Client: The site on my target, a Nitrosopumilus output domain-containing protein from Thermococcus, mixes oily side chains with charged ones and exposed backbone. How does a binder cover the oily parts without stranding polar groups away from water?

The target is: MMGEEILTILKGRYRFLRSVMDAIELTINRMGEESDPEKVYEIMKNFLGEFPTRRMLQEIADEKGLKIKVRTEEDAIAIIRHLQGL

My starting 75-residue minibinder is: SGADDEMIRIFRRLVKRSPEFRRGLRLHVEIQIKILERYIRDPKEFGDKDPEEDLKDARRSLEFFKRVRREVLEQ

A model of the two together, with the target as the first chain:
């Protein structure tokens, strides 16, 4: 269950996208990449799009009180890593 | 791109197998196209004072979602 916190947060926050988030989660689990923040970001980007993914992560970072602007892929991956407790 | 082509194939399979996935994907795609078109037209409305890199990402995303709408959802 480690490494799934980001998808749990997103399912609660974007309830209309639950089926899409379920597909993302299934894809991560099938590929054995559940805990790898770089692969999680890539799969999210592929399903949701690059721009929406970064804006969703920026919103979560702001809500959690992180003082980080998500400008690059590295920033987005770092947010995912933080939320997974890595 | 090659990654985009693979995602179109995956989406085609998923929408055929799951009406729930099709509905969620359609809603997401239509919402994102609307938001992206507004952002690209006026990034300052979204509070982005220096949007150069974000605009490149937004344009790529917009093109991808239009392709998904055309090739997955309108099939």

Consultant: We can compare each mutant with the baseline, meaning the best design so far. All structures and outcomes here are computed predictions, with no experimental check.

Client: What does Gly24Asn do in the binder's second helix?

Consultant: It ranks lower. Gly24 lies just against the target's Phe16, Leu17 and Val20, and with asparagine the binder has no reliable placement. There may be little room for a side chain here.

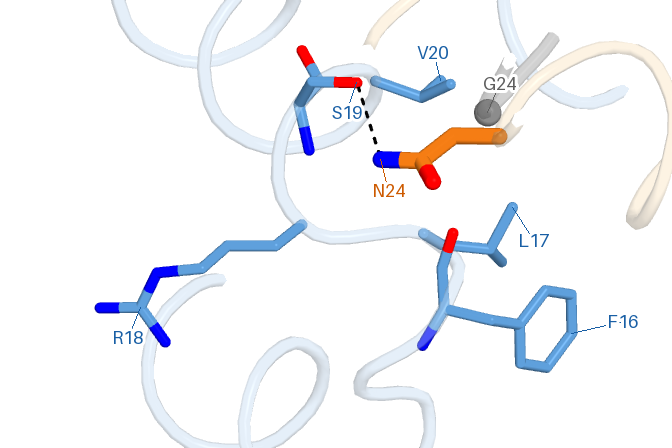
Gly24Asn, with the old residue gray, the new one orange, and target residues including Phe16, Leu17 and Val20 blue. Dashes in these pictures mark polar contacts in a single prediction; only those that persist from model to model count as bonds in the text.

Client: And Phe11Met, in the first helix?

Consultant: Predicted binding is far weaker. Phe11 rests against the target's Phe47, whereas the mutant's position is uncertain. Flexible methionine probably cannot replace the broad, rigid ring.

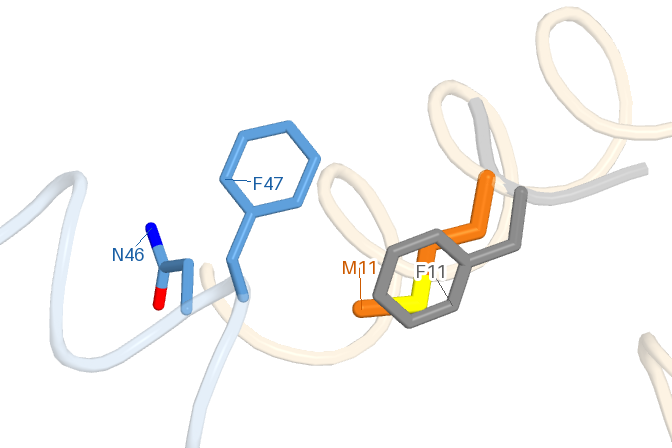
Phe11Met beside target Asn46 and Phe47.

Client: How about Tyr39Trp, in the second helix?

Consultant: That ranks far lower. Tyr39 meets the target's Phe51, but tryptophan yields no convincing complex. The larger ring may not fit.

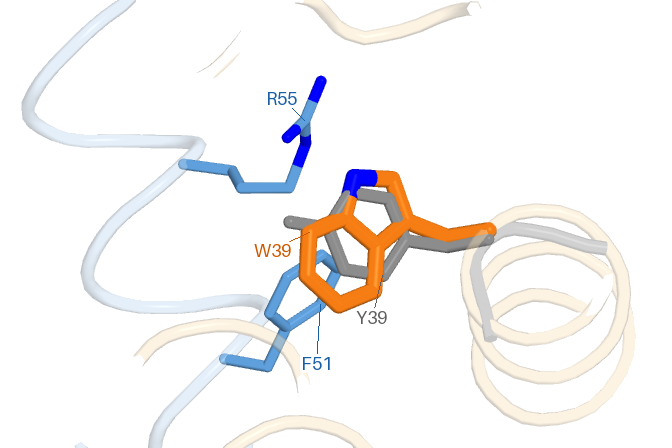
Tyr39Trp overlaid on the earlier pose, near target Phe51 and Arg55.

Client: What happens with Leu14Tyr, in the first helix?

Consultant: It is predicted to bind far more tightly and becomes the baseline. Leucine only grazes the target's Ala23 and Phe47, while tyrosine packs against both, apparently filling spare room. That comes despite binder Tyr39 losing contact with target Phe51.

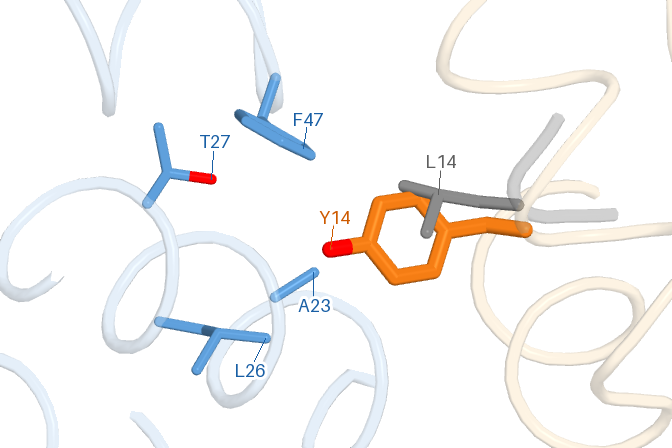
Leu14Tyr with target Ala23, Leu26, Thr27 and Phe47.

Client: And Asp57Ile, in the third helix?

Consultant: This mutant ranks higher, so the swap is kept. Aspartate forms a salt bridge with the target's Arg54 but sits near the similarly negative Glu50. Isoleucine lies against both and against Phe51, suggesting that packing and relief from repulsion outweigh the lost bridge. The binder's Tyr39 and Ala58 also gain contact with Phe51, and its Ser61 gains a hydrogen bond to that residue's backbone.

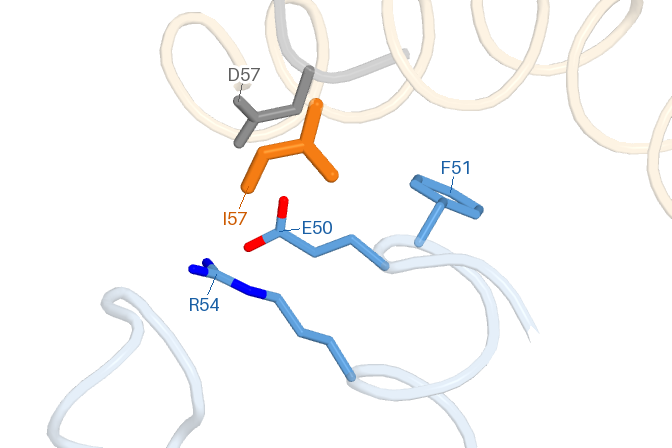
Asp57Ile among target Glu50, Phe51 and Arg54.

Client: What about Ser61Lys, a turn along that helix?

Consultant: It ranks far below the baseline. Serine bonds to the backbone of target Phe51, and lysine leaves the binding arrangement unresolved. A long, positive side chain seems ill suited so near that backbone.

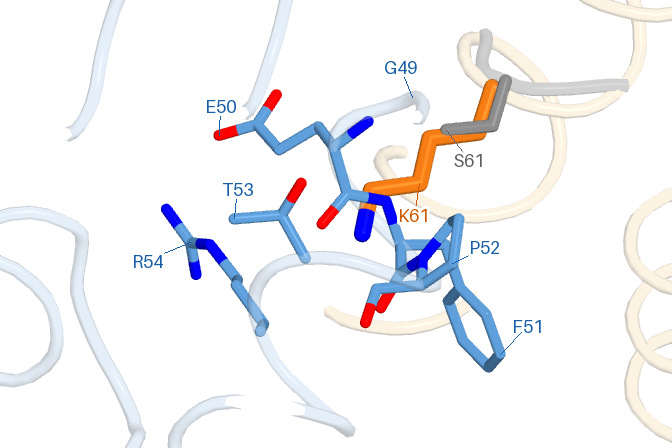
Ser61Lys superimposed on the earlier pose, by target Gly49, Glu50 and Phe51.

Client: How does Ile57Trp fare?

Consultant: Much weaker binding is predicted. Isoleucine fits against the target's Glu50, Phe51 and Arg54, but tryptophan gives no dependable pose, perhaps because it is too bulky.

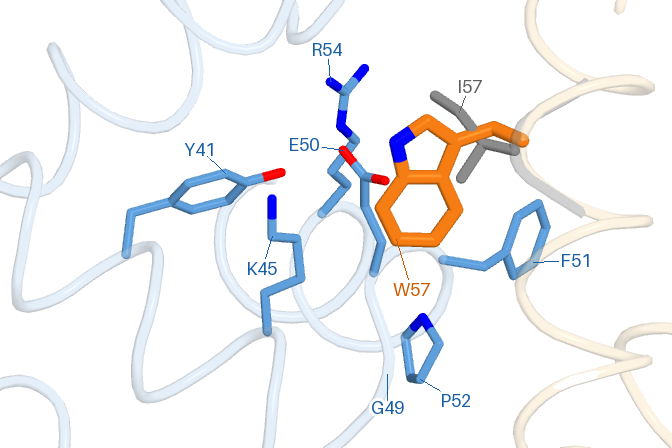
Ile57Trp laid onto the earlier pose, with target residues including Glu50, Phe51 and Arg54.

Client: And Ser61Leu?

Consultant: It ranks far lower. Leucine's side chain cannot make serine's hydrogen bond to target Phe51, and the binder's placement becomes doubtful. Together with lysine, this suggests a need for something compact and polar.

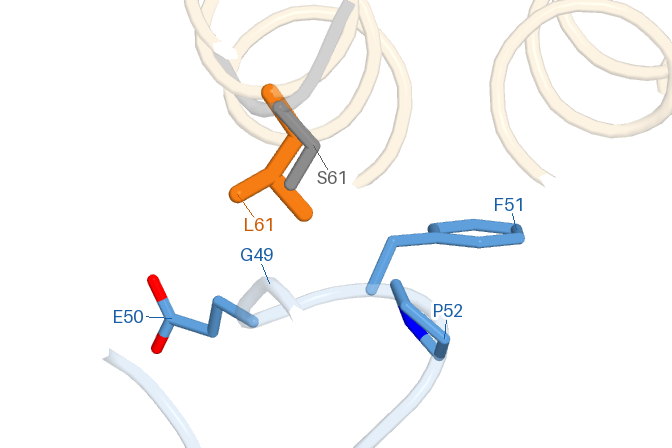
Ser61Leu overlaid on the earlier pose, beside target Gly49 through Pro52.

Client: What of Met7Phe+Phe65Tyr, in the first and third helices?

Consultant: The pair is predicted to bind far more weakly. Phe7 keeps methionine's contacts with target Asn46 and Phe47 and adds Ile43. Phe65 packs against target Leu48, Gly49 and Pro52, while Tyr65 keeps only the Gly49 packing and hydrogen bonds to the backbone of Phe47 through Gly49.

Elsewhere, binder Tyr14 gains contacts, but Ile10, Tyr39 and Ile57 lose some, and binder Arg13 nears the target's likewise positive Arg30. Those shifts may explain the drop, though neither swap can be blamed alone.

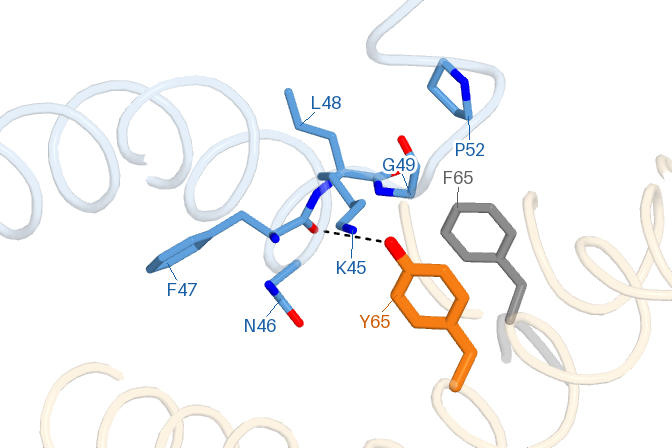
Phe65Tyr with target Phe47, Leu48, Gly49 and Pro52.

Client: And Ile10Tyr+Glu20His, in the first and second helices?

Consultant: That mutant ranks lower. Tyr10 meets target Phe47 as isoleucine does, while His20 only brushes target Ser19, which glutamate packs against. The looser contact may matter, but the swaps' effects cannot be separated.

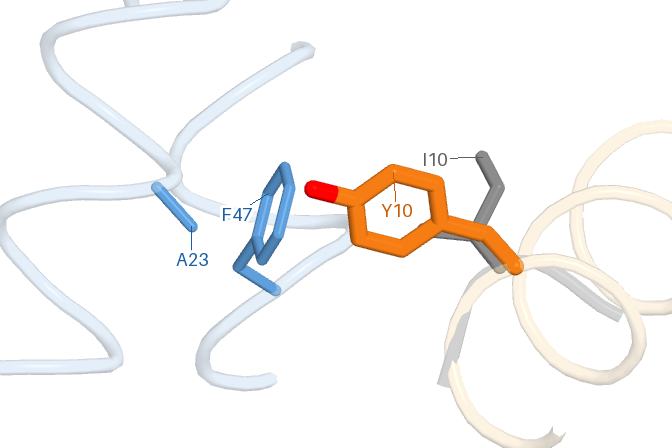
Ile10Tyr near target Ala23 and Phe47.

Client: What does Leu25Glu do in the second helix?

Consultant: It weakens predicted binding. Leu25 hardly reaches target Val20, whereas Glu25 lies against target Gly49, Glu50 and Phe51, bonding to the backbone of the latter two. The binder sits differently, so these contacts are not simply additions to the old interface.

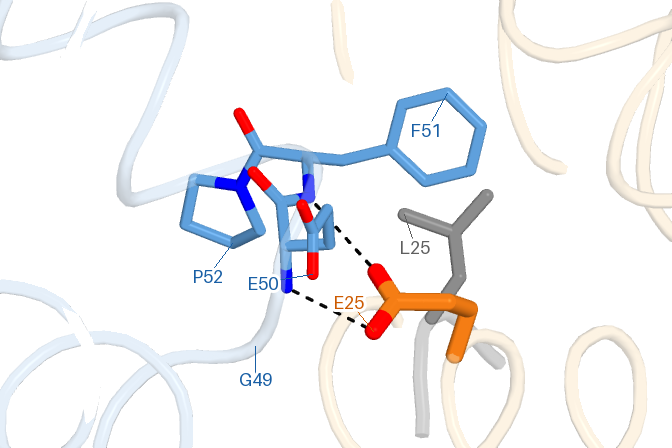
Leu25Glu by target Gly49 through Pro52, with the old binder laid onto the new pose.

Client: How about Leu36Phe+Phe64Tyr, in the second and third helices?

Consultant: Together they rank far lower. Phe36 retains leucine's contact with target Phe51, and Tyr64 turns a glancing contact with target Asn46 into a backbone hydrogen bond. Binder Phe21 and Asp54 gain packing, but Ile10, Tyr39 and Ile57 lose the target's Phe47, Phe51 and Arg54, respectively. That trade may be costly, though which swap is responsible is unclear.

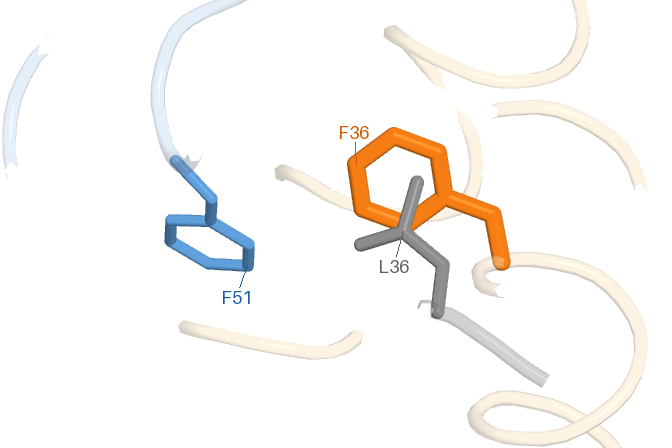
Leu36Phe beside target Phe51.

Client: And Ile35Val+Ser61Asp, in those same helices?

Consultant: Tighter binding is predicted, and both swaps join the baseline. Position 35 only skims target Phe51 either way. Asp61 keeps serine's bond to the Phe51 backbone, adds bonding to that of target Glu50 and rests against Gly49, while binder Phe65 loses target Pro52. A carboxylate suits backbone NH groups, which offers a plausible explanation, but no mutant isolates either swap.

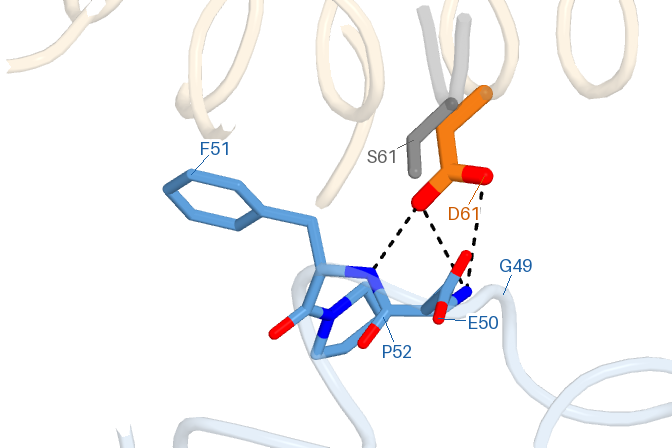
Ser61Asp with target Gly49, Glu50, Phe51 and Pro52.

Client: What about reversing a third-helix charge with Arg60Glu?

Consultant: The ranking is about level, and arginine stays. Its salt bridge to target Glu50 disappears, and glutamate finds no lasting partner. The bridge apparently contributes little.

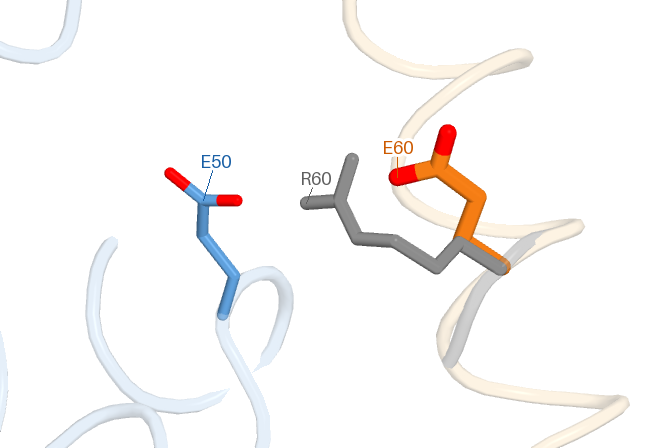
Arg60Glu near target Glu50.

Client: And Asp54Met, also in the third helix?

Consultant: Predicted binding hardly changes, so the baseline stands. Aspartate lightly touches target Phe51 and Arg54. Methionine packs against Phe51, and binder Glu53 gains a salt bridge to target Arg54. The contacts don't explain why this brings no benefit.

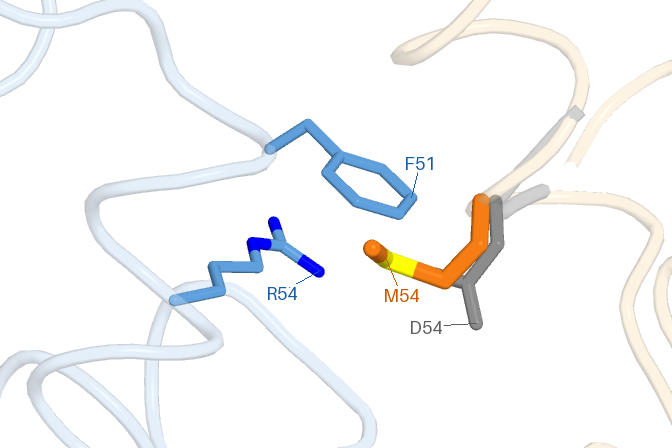
Asp54Met beside target Phe51 and Arg54.

Client: How does Asp54Leu compare with the baseline?

Consultant: It ranks about the same and is not kept. Leucine also makes fuller contact with target Phe51 than aspartate does, so extra packing from here seems dispensable.

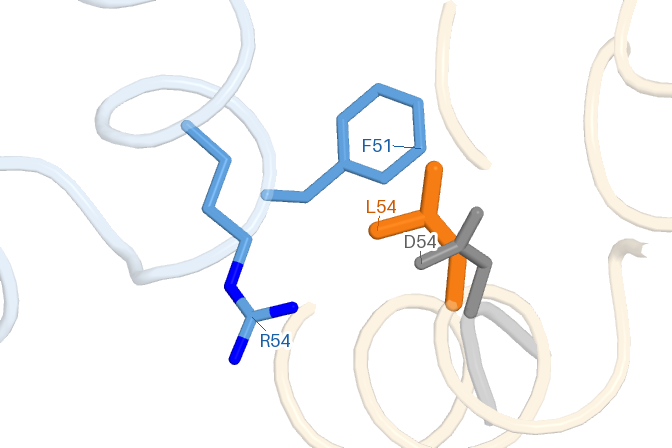
Asp54Leu beside target Phe51 and Arg54.

Client: What happens with Leu36Lys, in the second helix?

Consultant: It is predicted to bind much more weakly. Leucine lies against target Phe51, and lysine gives no trustworthy complex. A charge is probably unwelcome against that oily ring.

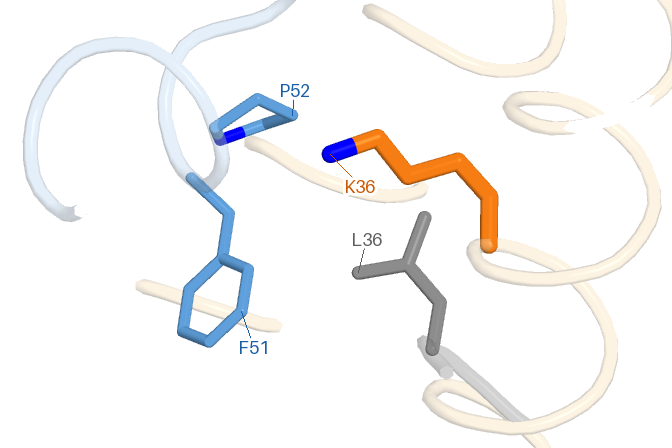
Leu36Lys near target Phe51 and Pro52.

Client: Which design ranks highest overall?

Consultant: The one carrying Leu14Tyr+Ile35Val+Asp57Ile+Ser61Asp. It ranks far above the start, with a confidently predicted interface.

Its sequence is: SGADDEMIRIFRRYVKRSPEFRRGLRLHVEIQIKVLERYIRDPKEFGDKDPEEDLKIARRDLEFFKRVRREVLEQ

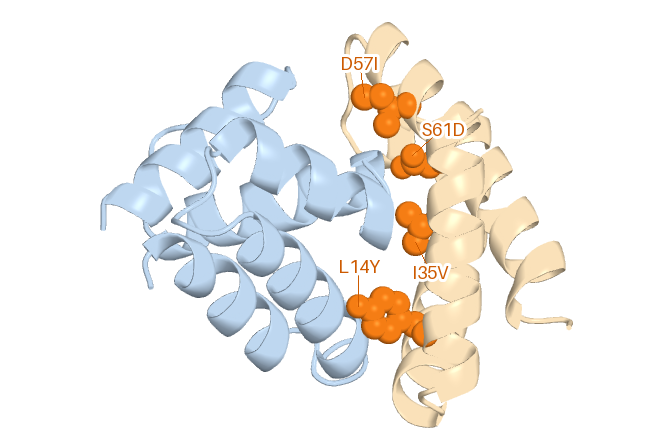
The whole final complex, with the target pale blue, the binder pale orange and side chains that differ from the start as orange spheres.

Client: So what does this target want from a binder?

Consultant: The predictions favor closely fitted nonpolar cover for its phenylalanines. Around target Phe47 and Ala23, that means aromatic rings at binder positions 11 and 14, alongside Met7 and Ile10. Around target Phe51, it means the binder's Leu36, Tyr39 and Ile57. Binder Phe21, Leu27, His28 and Phe65 extend the modelled interface, though no mutant tests them alone.

They also favor a compact hydrogen bond acceptor at binder position 61, facing the backbone of target Glu50 and Phe51, and glycine over asparagine at 24. Binder positions 54 and 60 appear tolerant.

They disfavor tryptophan at binder positions 39 and 57, lysine at 36, lysine or leucine at 61, and glutamate at 25. Be wary, too, of added contacts that come at the expense of existing packing.